Biochemist: The target is a DUF3617 domain-containing protein from the Telluria group, and the site spans several strands and loops and the C-terminal tail. The binder is a nanobody, numbered sequentially along its chain.

Target sequence: MLKLPLQLAALSLAGGAGAGDSEPGPYKKAATTYRIYGGSLGDPTVPTVKNKKVAISMEGQAARELFEEIGPDKHDPCMEGSGTRVRFRDKGNVMCSRSKEGEYVCSFGFDLRDGKSIGGSLC

Starting nanobody: EVQLVESGGGVVQPGGSLRLSCAASGFTISTNVGYWYRQAAGIERELIASIFPAGGTKYADSVKGRFTISRDNSENTMYLQMNSLRAEDTGLYYCVKIEPNPRRFFFPDQVWGQGTLVTVSS

Structure prediction before any mutation:
Amino acid sequence: MLKLPLQLAALSLAGGAGAGDSEPGPYKKAATTYRIYGGSLGDPTVPTVKNKKVAISMEGQAARELFEEIGPDKHDPCMEGSGTRVRFRDKGNVMCSRSKEGEYVCSFGFDLRDGKSIGGSLC
Amino acid sequence: EVQLVESGGGVVQPGGSLRLSCAASGFTISTNVGYWYRQAAGIERELIASIFPAGGTKYADSVKGRFTISRDNSENTMYLQMNSLRAEDTGLYYCVKIEPNPRRFFFPDQVWGQGTLVTVSS
Repeated sequence: MLKLPLQLAALSLAGGAGAGDSEPGPYKKAATTYRIYGGSLGDPTVPTVKNKKVAISMEGQAARELFEEIGPDKHDPCMEGSGTRVRFRDKGNVMCSRSKEGEYVCSFGFDLRDGKSIGGSLC
Repeated sequence: EVQLVESGGGVVQPGGSLRLSCAASGFTISTNVGYWYRQAAGIERELIASIFPAGGTKYADSVKGRFTISRDNSENTMYLQMNSLRAEDTGLYYCVKIEPNPRRFFFPDQVWGQGTLVTVSS
């Protein structure tokens, strides 16, 4: 049984001190949109059994958290000069951005035949 | 009215060169991403070259080292210089523009040209 005065560390569990960091946090909801498609991102077609992919966009707090985890900022020719900061892994297949207005977006994509990461944005 | 018009296609022998042009009207080409796609008969269109507002470029592996994308902002025109052409480069070549979007998860305002035919005969 935790005592309230001394176990502000347990109440500080919401603040992160006490018993906090031996496990990852809970699952969180994420604002996402997606499109299942065939062909390519720039020229999508109706998906078929042999040609199907998914593009996924994530925004809000979830996108900000991912952006913070995949630093540092990298050069992105598409956003150069716009004030948008970009971070990515796997040649852009996992990509997050922060606009100069402070909006965060991440993109991903997969080939649904084999699960290979293929990215979710073209520019 | 926004338009893209390709020109410069034709018949060429393997090893030859062609320069494609993409004349833009109704928008400023330098503030948009420009693309070249190609489509061989019976297959999906392939993105082969990109030029970005600040001037950076990207190429598909199939054309890297042989093709060069460029633009002339004073002429509002984008180009594709194609060297060392091969039979597999035969196809219909399209220019495409997209306004850059920080969200990057959809390309809602793509504008396509009509295409220009390149035939590499061997």

Structural biologist: All structures and outcomes here are predictions, with no experimental measurements behind them. Each mutant is compared with the parent sequence, the best design so far. Residues are the nanobody's unless I call them the target's.

Biochemist: Asn101 in CDR3 grazes target Met79. Does methionine in place of Asn101 make the binder less effective?

Structural biologist: No, it is predicted to be about equally effective, so asparagine stays. Methionine also only grazes that residue, probably burying little surface.

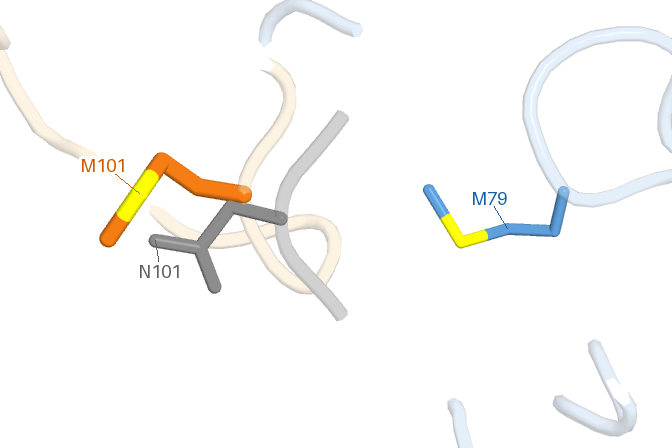
Methionine in place of Asn101 near target Met79, with the old side chain gray, the new orange and target residues blue. Here and below, any dashes link polar atoms that lie close in one sampled model; the text goes by what most predictions agree on, which may be fewer bonds.

Biochemist: Ala54 in CDR2 rests against target Glu80, and Phe106 in CDR3 against target Arg35. Where does a mutant with valine in place of Ala54 and threonine in place of Phe106 land?

Structural biologist: On par in the predictions, and neither is kept. Valine retains alanine's contact, while threonine hydrogen-bonds to the backbone of target Gly120, perhaps offsetting the lost ring.

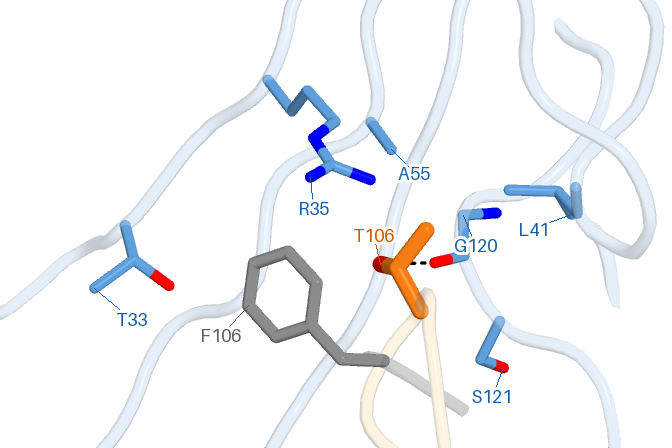
Threonine in place of Phe106, with target Arg35 and Gly120.

Biochemist: Phe107 in CDR3 lies against target Leu122. Would valine in place of Phe107 make a better or worse binder?

Structural biologist: A better predicted binder, and the new parent sequence. Valine meets target Leu41, Arg104 gains a salt bridge to target Glu59, and Phe105 reaches target Cys78 and Cys123. A smaller hydrophobic group may let the loop settle.

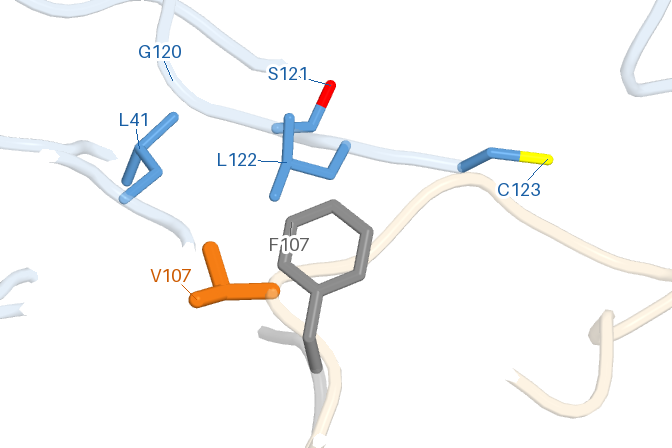
Valine in place of Phe107, with target Leu41 and Leu122.

Biochemist: Gly56 in CDR2 skims target Pro77, and the backbone of CDR3's Pro102 hydrogen-bonds to target Thr84. Do methionine in place of Gly56 and serine in place of Pro102 weaken binding?

Structural biologist: Yes, predicted binding is far worse, and no reliable pose emerges. Crowding or a floppier loop could be responsible, but this pair cannot separate them.

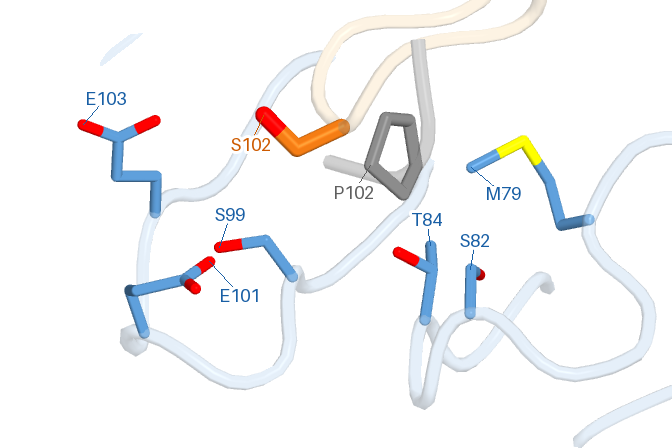
Serine in place of Pro102, with target Met79 and Thr84.

Biochemist: Arg104 in CDR3 pairs with target Glu59 and leans on target Val105. Where does tyrosine in place of Arg104 land?

Structural biologist: Below the parent sequence, as computed. Tyrosine hardly reaches either residue, Phe105 loses the target cysteines, and Phe106 loses its backbone hydrogen bond to target Leu122. The charge pair probably steadies the loop.

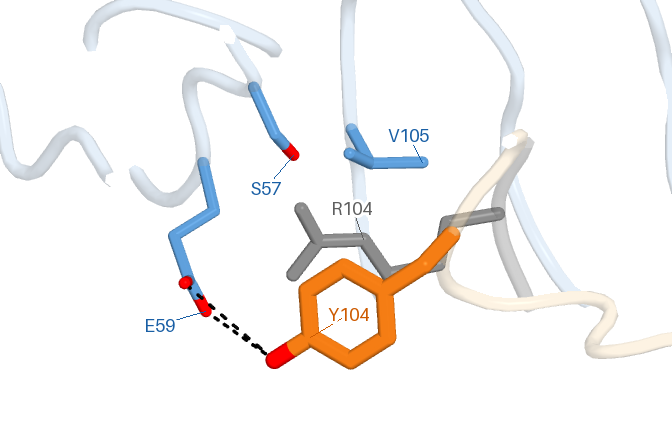
Tyrosine in place of Arg104, with target Glu59 and Val105.

Biochemist: Neighboring Phe105 nestles among target Asp76, Cys78, Met79, Val86, Met95 and Cys123. Is leucine in place of Phe105 better or worse?

Structural biologist: Neither; predicted binding stays comparable, and phenylalanine remains. The pose shifts, leucine meets target Ser57, and Arg104 trades target Glu59 for target Asp76. This alternative arrangement seems to compensate.

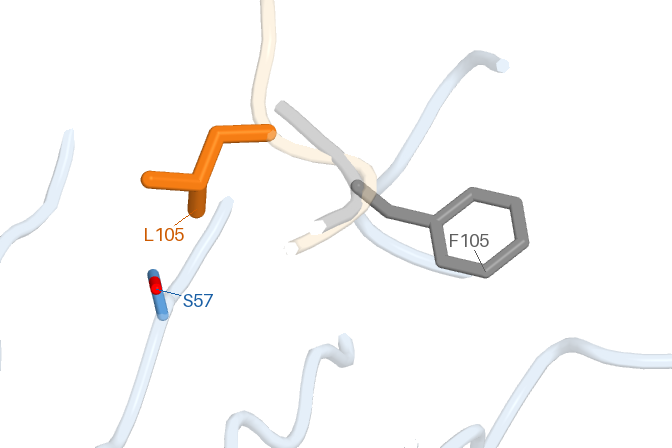
Leucine in place of Phe105, with target Ser57.

Biochemist: Phe106 hydrogen-bonds backbone to backbone with target Leu122. Does tyrosine in place of Phe106 make the binder less effective?

Structural biologist: No, it is predicted to be more effective, and is carried forward. Its backbone now also bonds to target Cys123, and Lys58 gains a salt bridge to target Asp76. These bonds don't involve the hydroxyl, so its effect may be indirect.

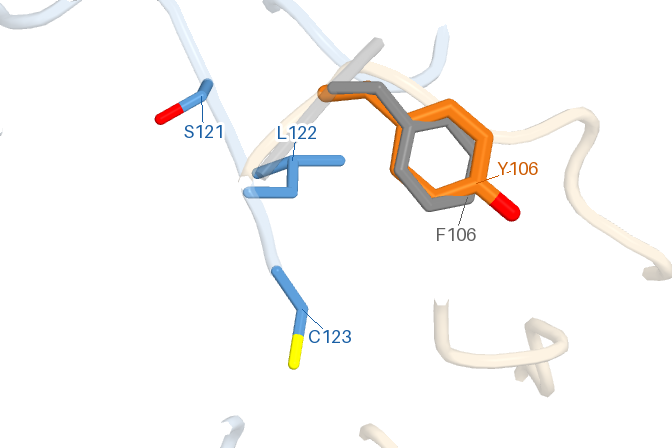
Tyrosine in place of Phe106, with target Leu122 and Cys123.

Biochemist: Tyr35 in CDR1 brushes target Leu122 and Cys123. Arg103 in CDR3 touches target Ser99 and forms salt bridges with target Glu101 and Glu103. Where does combining phenylalanine in place of Tyr35 with serine in place of Arg103 land?

Structural biologist: Far below the parent sequence in predicted binding. In a shifted pose, Phe35 contacts target Leu122, while Ser103 merely grazes target Val105. Lost charge pairing is a plausible cause, though either mutation could contribute.

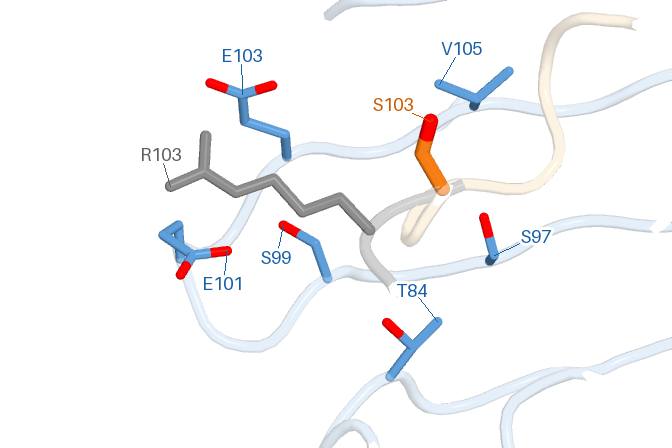
Serine in place of Arg103, with target Glu101, Glu103 and Val105.

Biochemist: Is serine in place of Arg103 alone, beside those target glutamates, better or worse?

Structural biologist: Far worse by prediction, with no dependable pose. This mutation suffices for the drop, suggesting that the acidic patch needs a long, positive side chain.

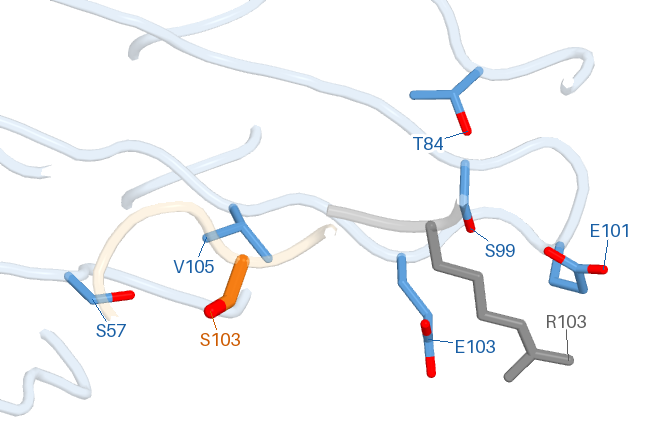
Serine in place of Arg103, with target Ser99, Glu101 and Glu103.

Biochemist: Phe52 in CDR2 covers target Pro77, Cys78 and Cys123. Does threonine in place of Phe52 weaken binding?

Structural biologist: Yes, predicted binding falls sharply, and the nanobody's placement becomes uncertain. Threonine is probably too short and polar to cover that nonpolar patch.

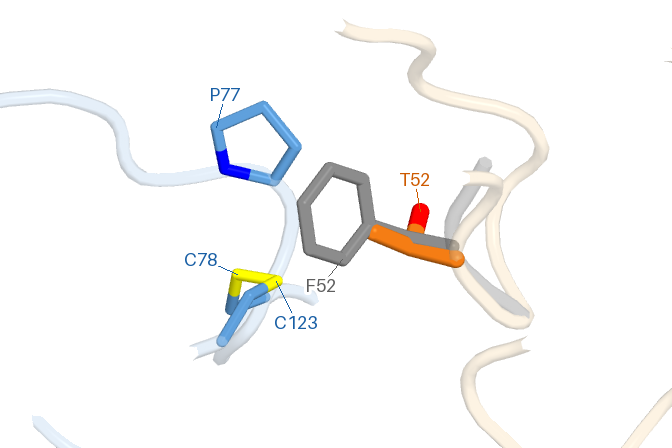
Threonine in place of Phe52, with target Pro77, Cys78 and Cys123.

Biochemist: Tyr106 holds target Leu122 and Cys123 through backbone hydrogen bonds. Where does leucine in place of Tyr106 land?

Structural biologist: Far lower, as modelled. The pose moves, leucine lies against target Ile56, Ser57 and Gly120, and Glu44 and Lys58 lose salt bridges. Leucine may draw the loop into a poorer arrangement. A ring isn't necessarily essential, given the earlier threonine-containing mutant.

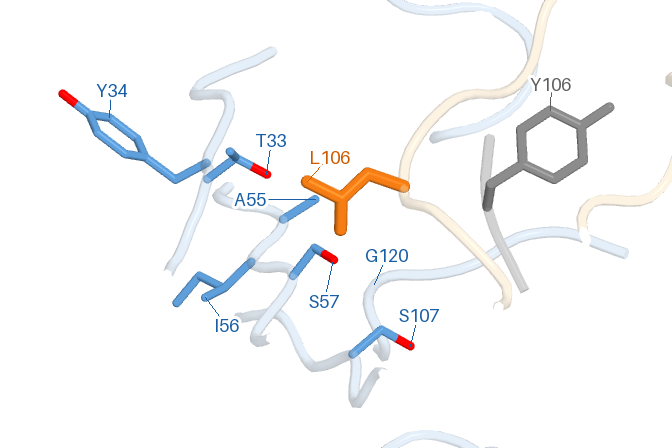
Leucine in place of Tyr106, with target Ile56, Ser57 and Gly120.

Biochemist: Ile98 in CDR3 just reaches target Cys123. Would leucine in place of Ile98 be better or worse?

Structural biologist: Worse in the predictions. Leucine presses against target Leu122 and Cys123, but Lys58 loses target Asp76 and Pro77. Bulk directed at the tail may disturb the fit elsewhere.

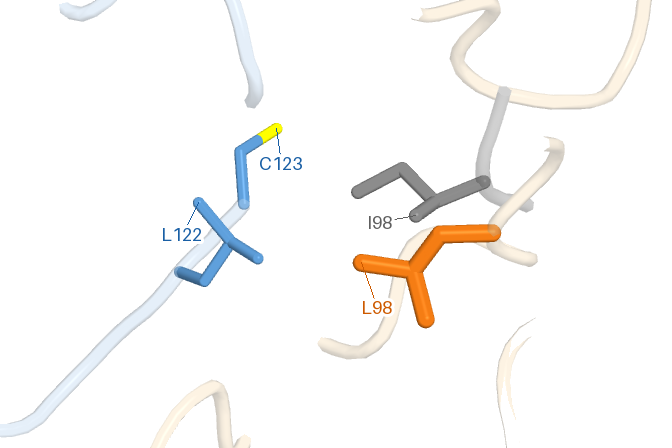
Leucine in place of Ile98, with target Leu122 and Cys123.

Biochemist: Val33 in CDR1 skims target Cys123, and Arg103 pairs with the target glutamates. Do isoleucine in place of Val33 and serine in place of Arg103 make the binder less effective?

Structural biologist: Yes, far less by prediction, without a trustworthy pose. Serine alone does that too, so this says little about isoleucine.

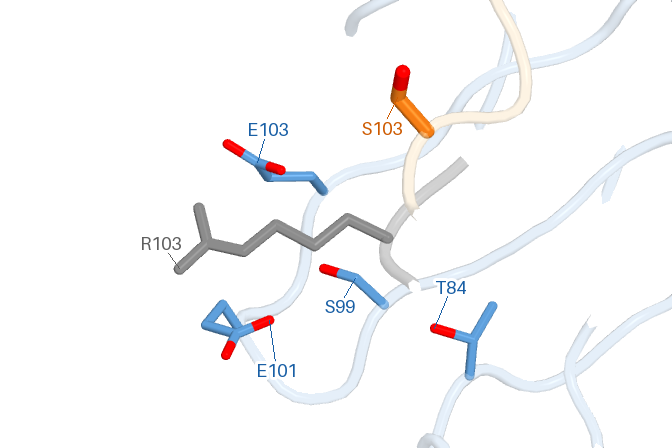
Serine in place of Arg103, with target Thr84, Glu101 and Glu103.

Biochemist: Ile98 still grazes target Cys123, and Tyr106 bonds to the tail's backbone. Where does alanine in place of Ile98 with phenylalanine in place of Tyr106 land?

Structural biologist: Far higher in predicted binding, and both enter the parent sequence. Ala98 has no steady target contact; Phe106 keeps the backbone bond to target Leu122 and rests on target Cys123. Phenylalanine trails tyrosine when Ile98 is present, so alanine probably drives the gain, perhaps by making room. The contacts alone don't explain it.

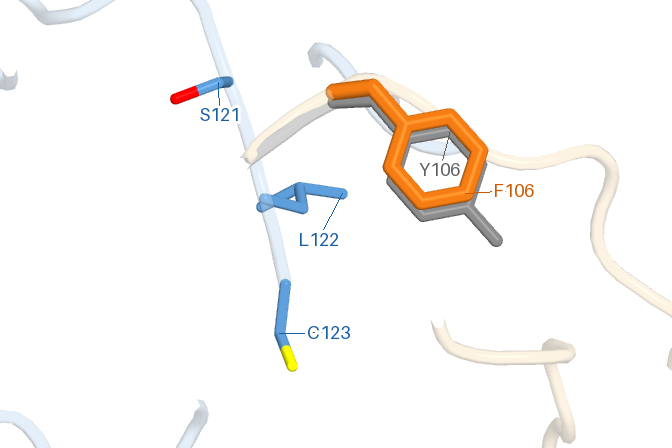
Phenylalanine in place of Tyr106, with target Leu122 and Cys123.

Biochemist: Val107 sits against target Leu41. Is asparagine in place of Val107 better or worse?

Structural biologist: Far worse, as computed. Asparagine finds no lasting contact, the pose shifts, and Lys58 and Asp61 lose salt bridges. A polar amide is presumably a poor partner for the target's leucine.

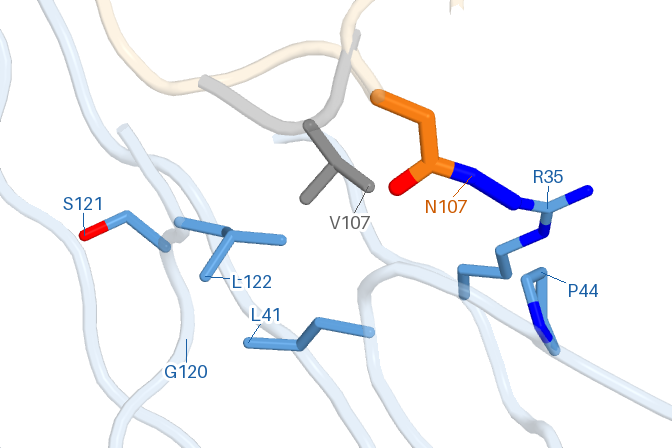
Asparagine in place of Val107, with target Leu41 and Leu122.

Biochemist: Gly56 lightly touches target Pro77. Does glutamine in place of Gly56 weaken binding?

Structural biologist: Yes, greatly, according to the prediction. Glutamine packs against that proline, but Asp61 loses its salt bridge to target Lys91, as does Arg104 to target Glu103. CDR2 may need glycine's small size or backbone freedom.

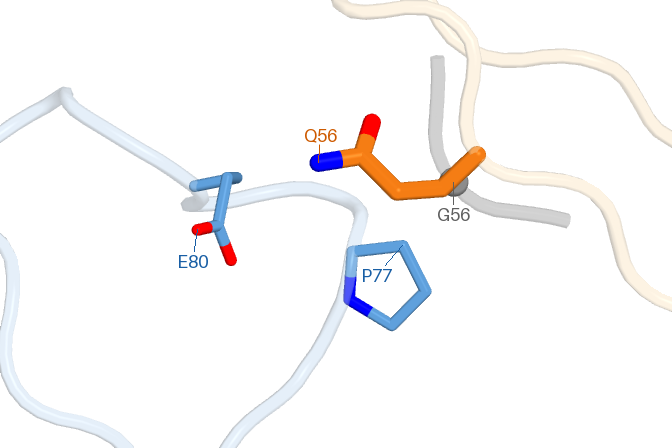
Glutamine in place of Gly56, with target Pro77 and Glu80.

Biochemist: Tyr35 brushes target Leu122 and Cys123. Where does phenylalanine in place of Tyr35 land on its own?

Structural biologist: Far below the parent sequence, as modelled. The ring engages both residues more closely, yet Glu44 and Asp61 lose salt bridges and Arg103 leaves target Ser99. The hydroxyl may help orient the binder, though the contacts don't show how.

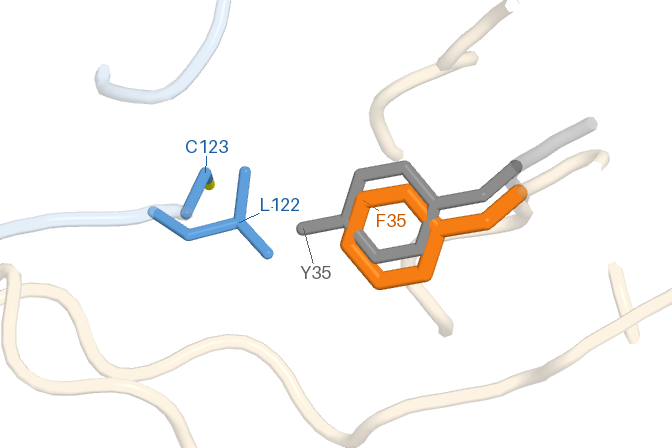
Phenylalanine in place of Tyr35, with target Leu122 and Cys123.

Biochemist: Given valine's contact with target Leu41, is tyrosine in place of Val107 better or worse?

Structural biologist: A worse predicted binder. Tyrosine keeps that contact, but Lys58 and Asp61 lose their salt bridges. As with phenylalanine, the ring seems too bulky here.

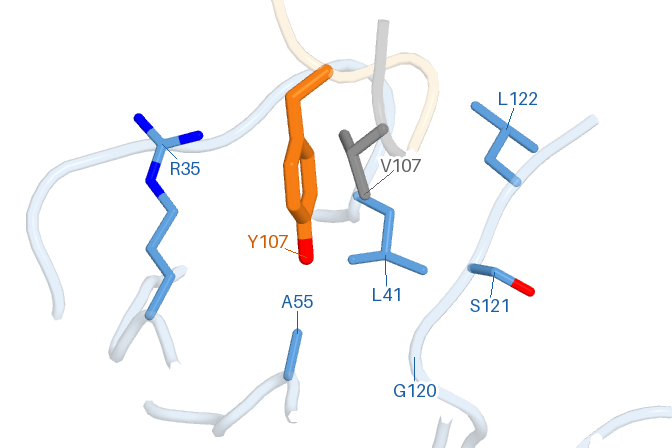
Tyrosine in place of Val107, with target Arg35 and Leu41.

Biochemist: Which design is best overall?

Structural biologist: The one with alanine in place of Ile98 and valine in place of Phe107, with position 106 back to phenylalanine. Its predicted binding is far better than the starting nanobody's, and its interface is modelled with confidence.

Final sequence: EVQLVESGGGVVQPGGSLRLSCAASGFTISTNVGYWYRQAAGIERELIASIFPAGGTKYADSVKGRFTISRDNSENTMYLQMNSLRAEDTGLYYCVKAEPNPRRFFVPDQVWGQGTLVTVSS

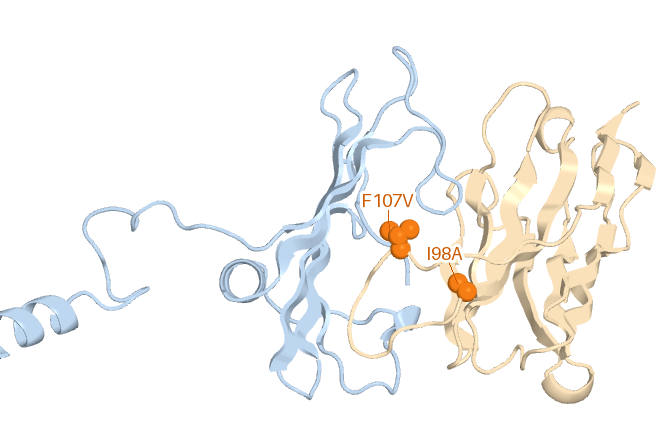
The final complex, with the target pale blue, the binder pale orange and side chains that differ from the start as orange spheres.

Biochemist: What does this target want from a binder?

Structural biologist: The predictions favor arginines at 103 and 104 facing the target's glutamates, and Phe52 over its proline and cysteines. Phe105 fills a largely nonpolar patch, though leucine is tolerated, while phenylalanine or tyrosine at 106 holds the tail through the backbone. Around these, Glu44, Arg45, Lys58 and Asp61 pair with target Lys53, Asp43, Asp76 and Lys91, respectively, although none is mutated here.

They also favor alanine at 98, glycine at 56, tyrosine at 35 and a compact hydrophobic residue at 107. They disfavor removing either CDR3 arginine, shrinking Phe52 to threonine, leucine at 98 or 106, and polar or aromatic groups at 107. Closer local packing is best avoided when it costs salt bridges elsewhere.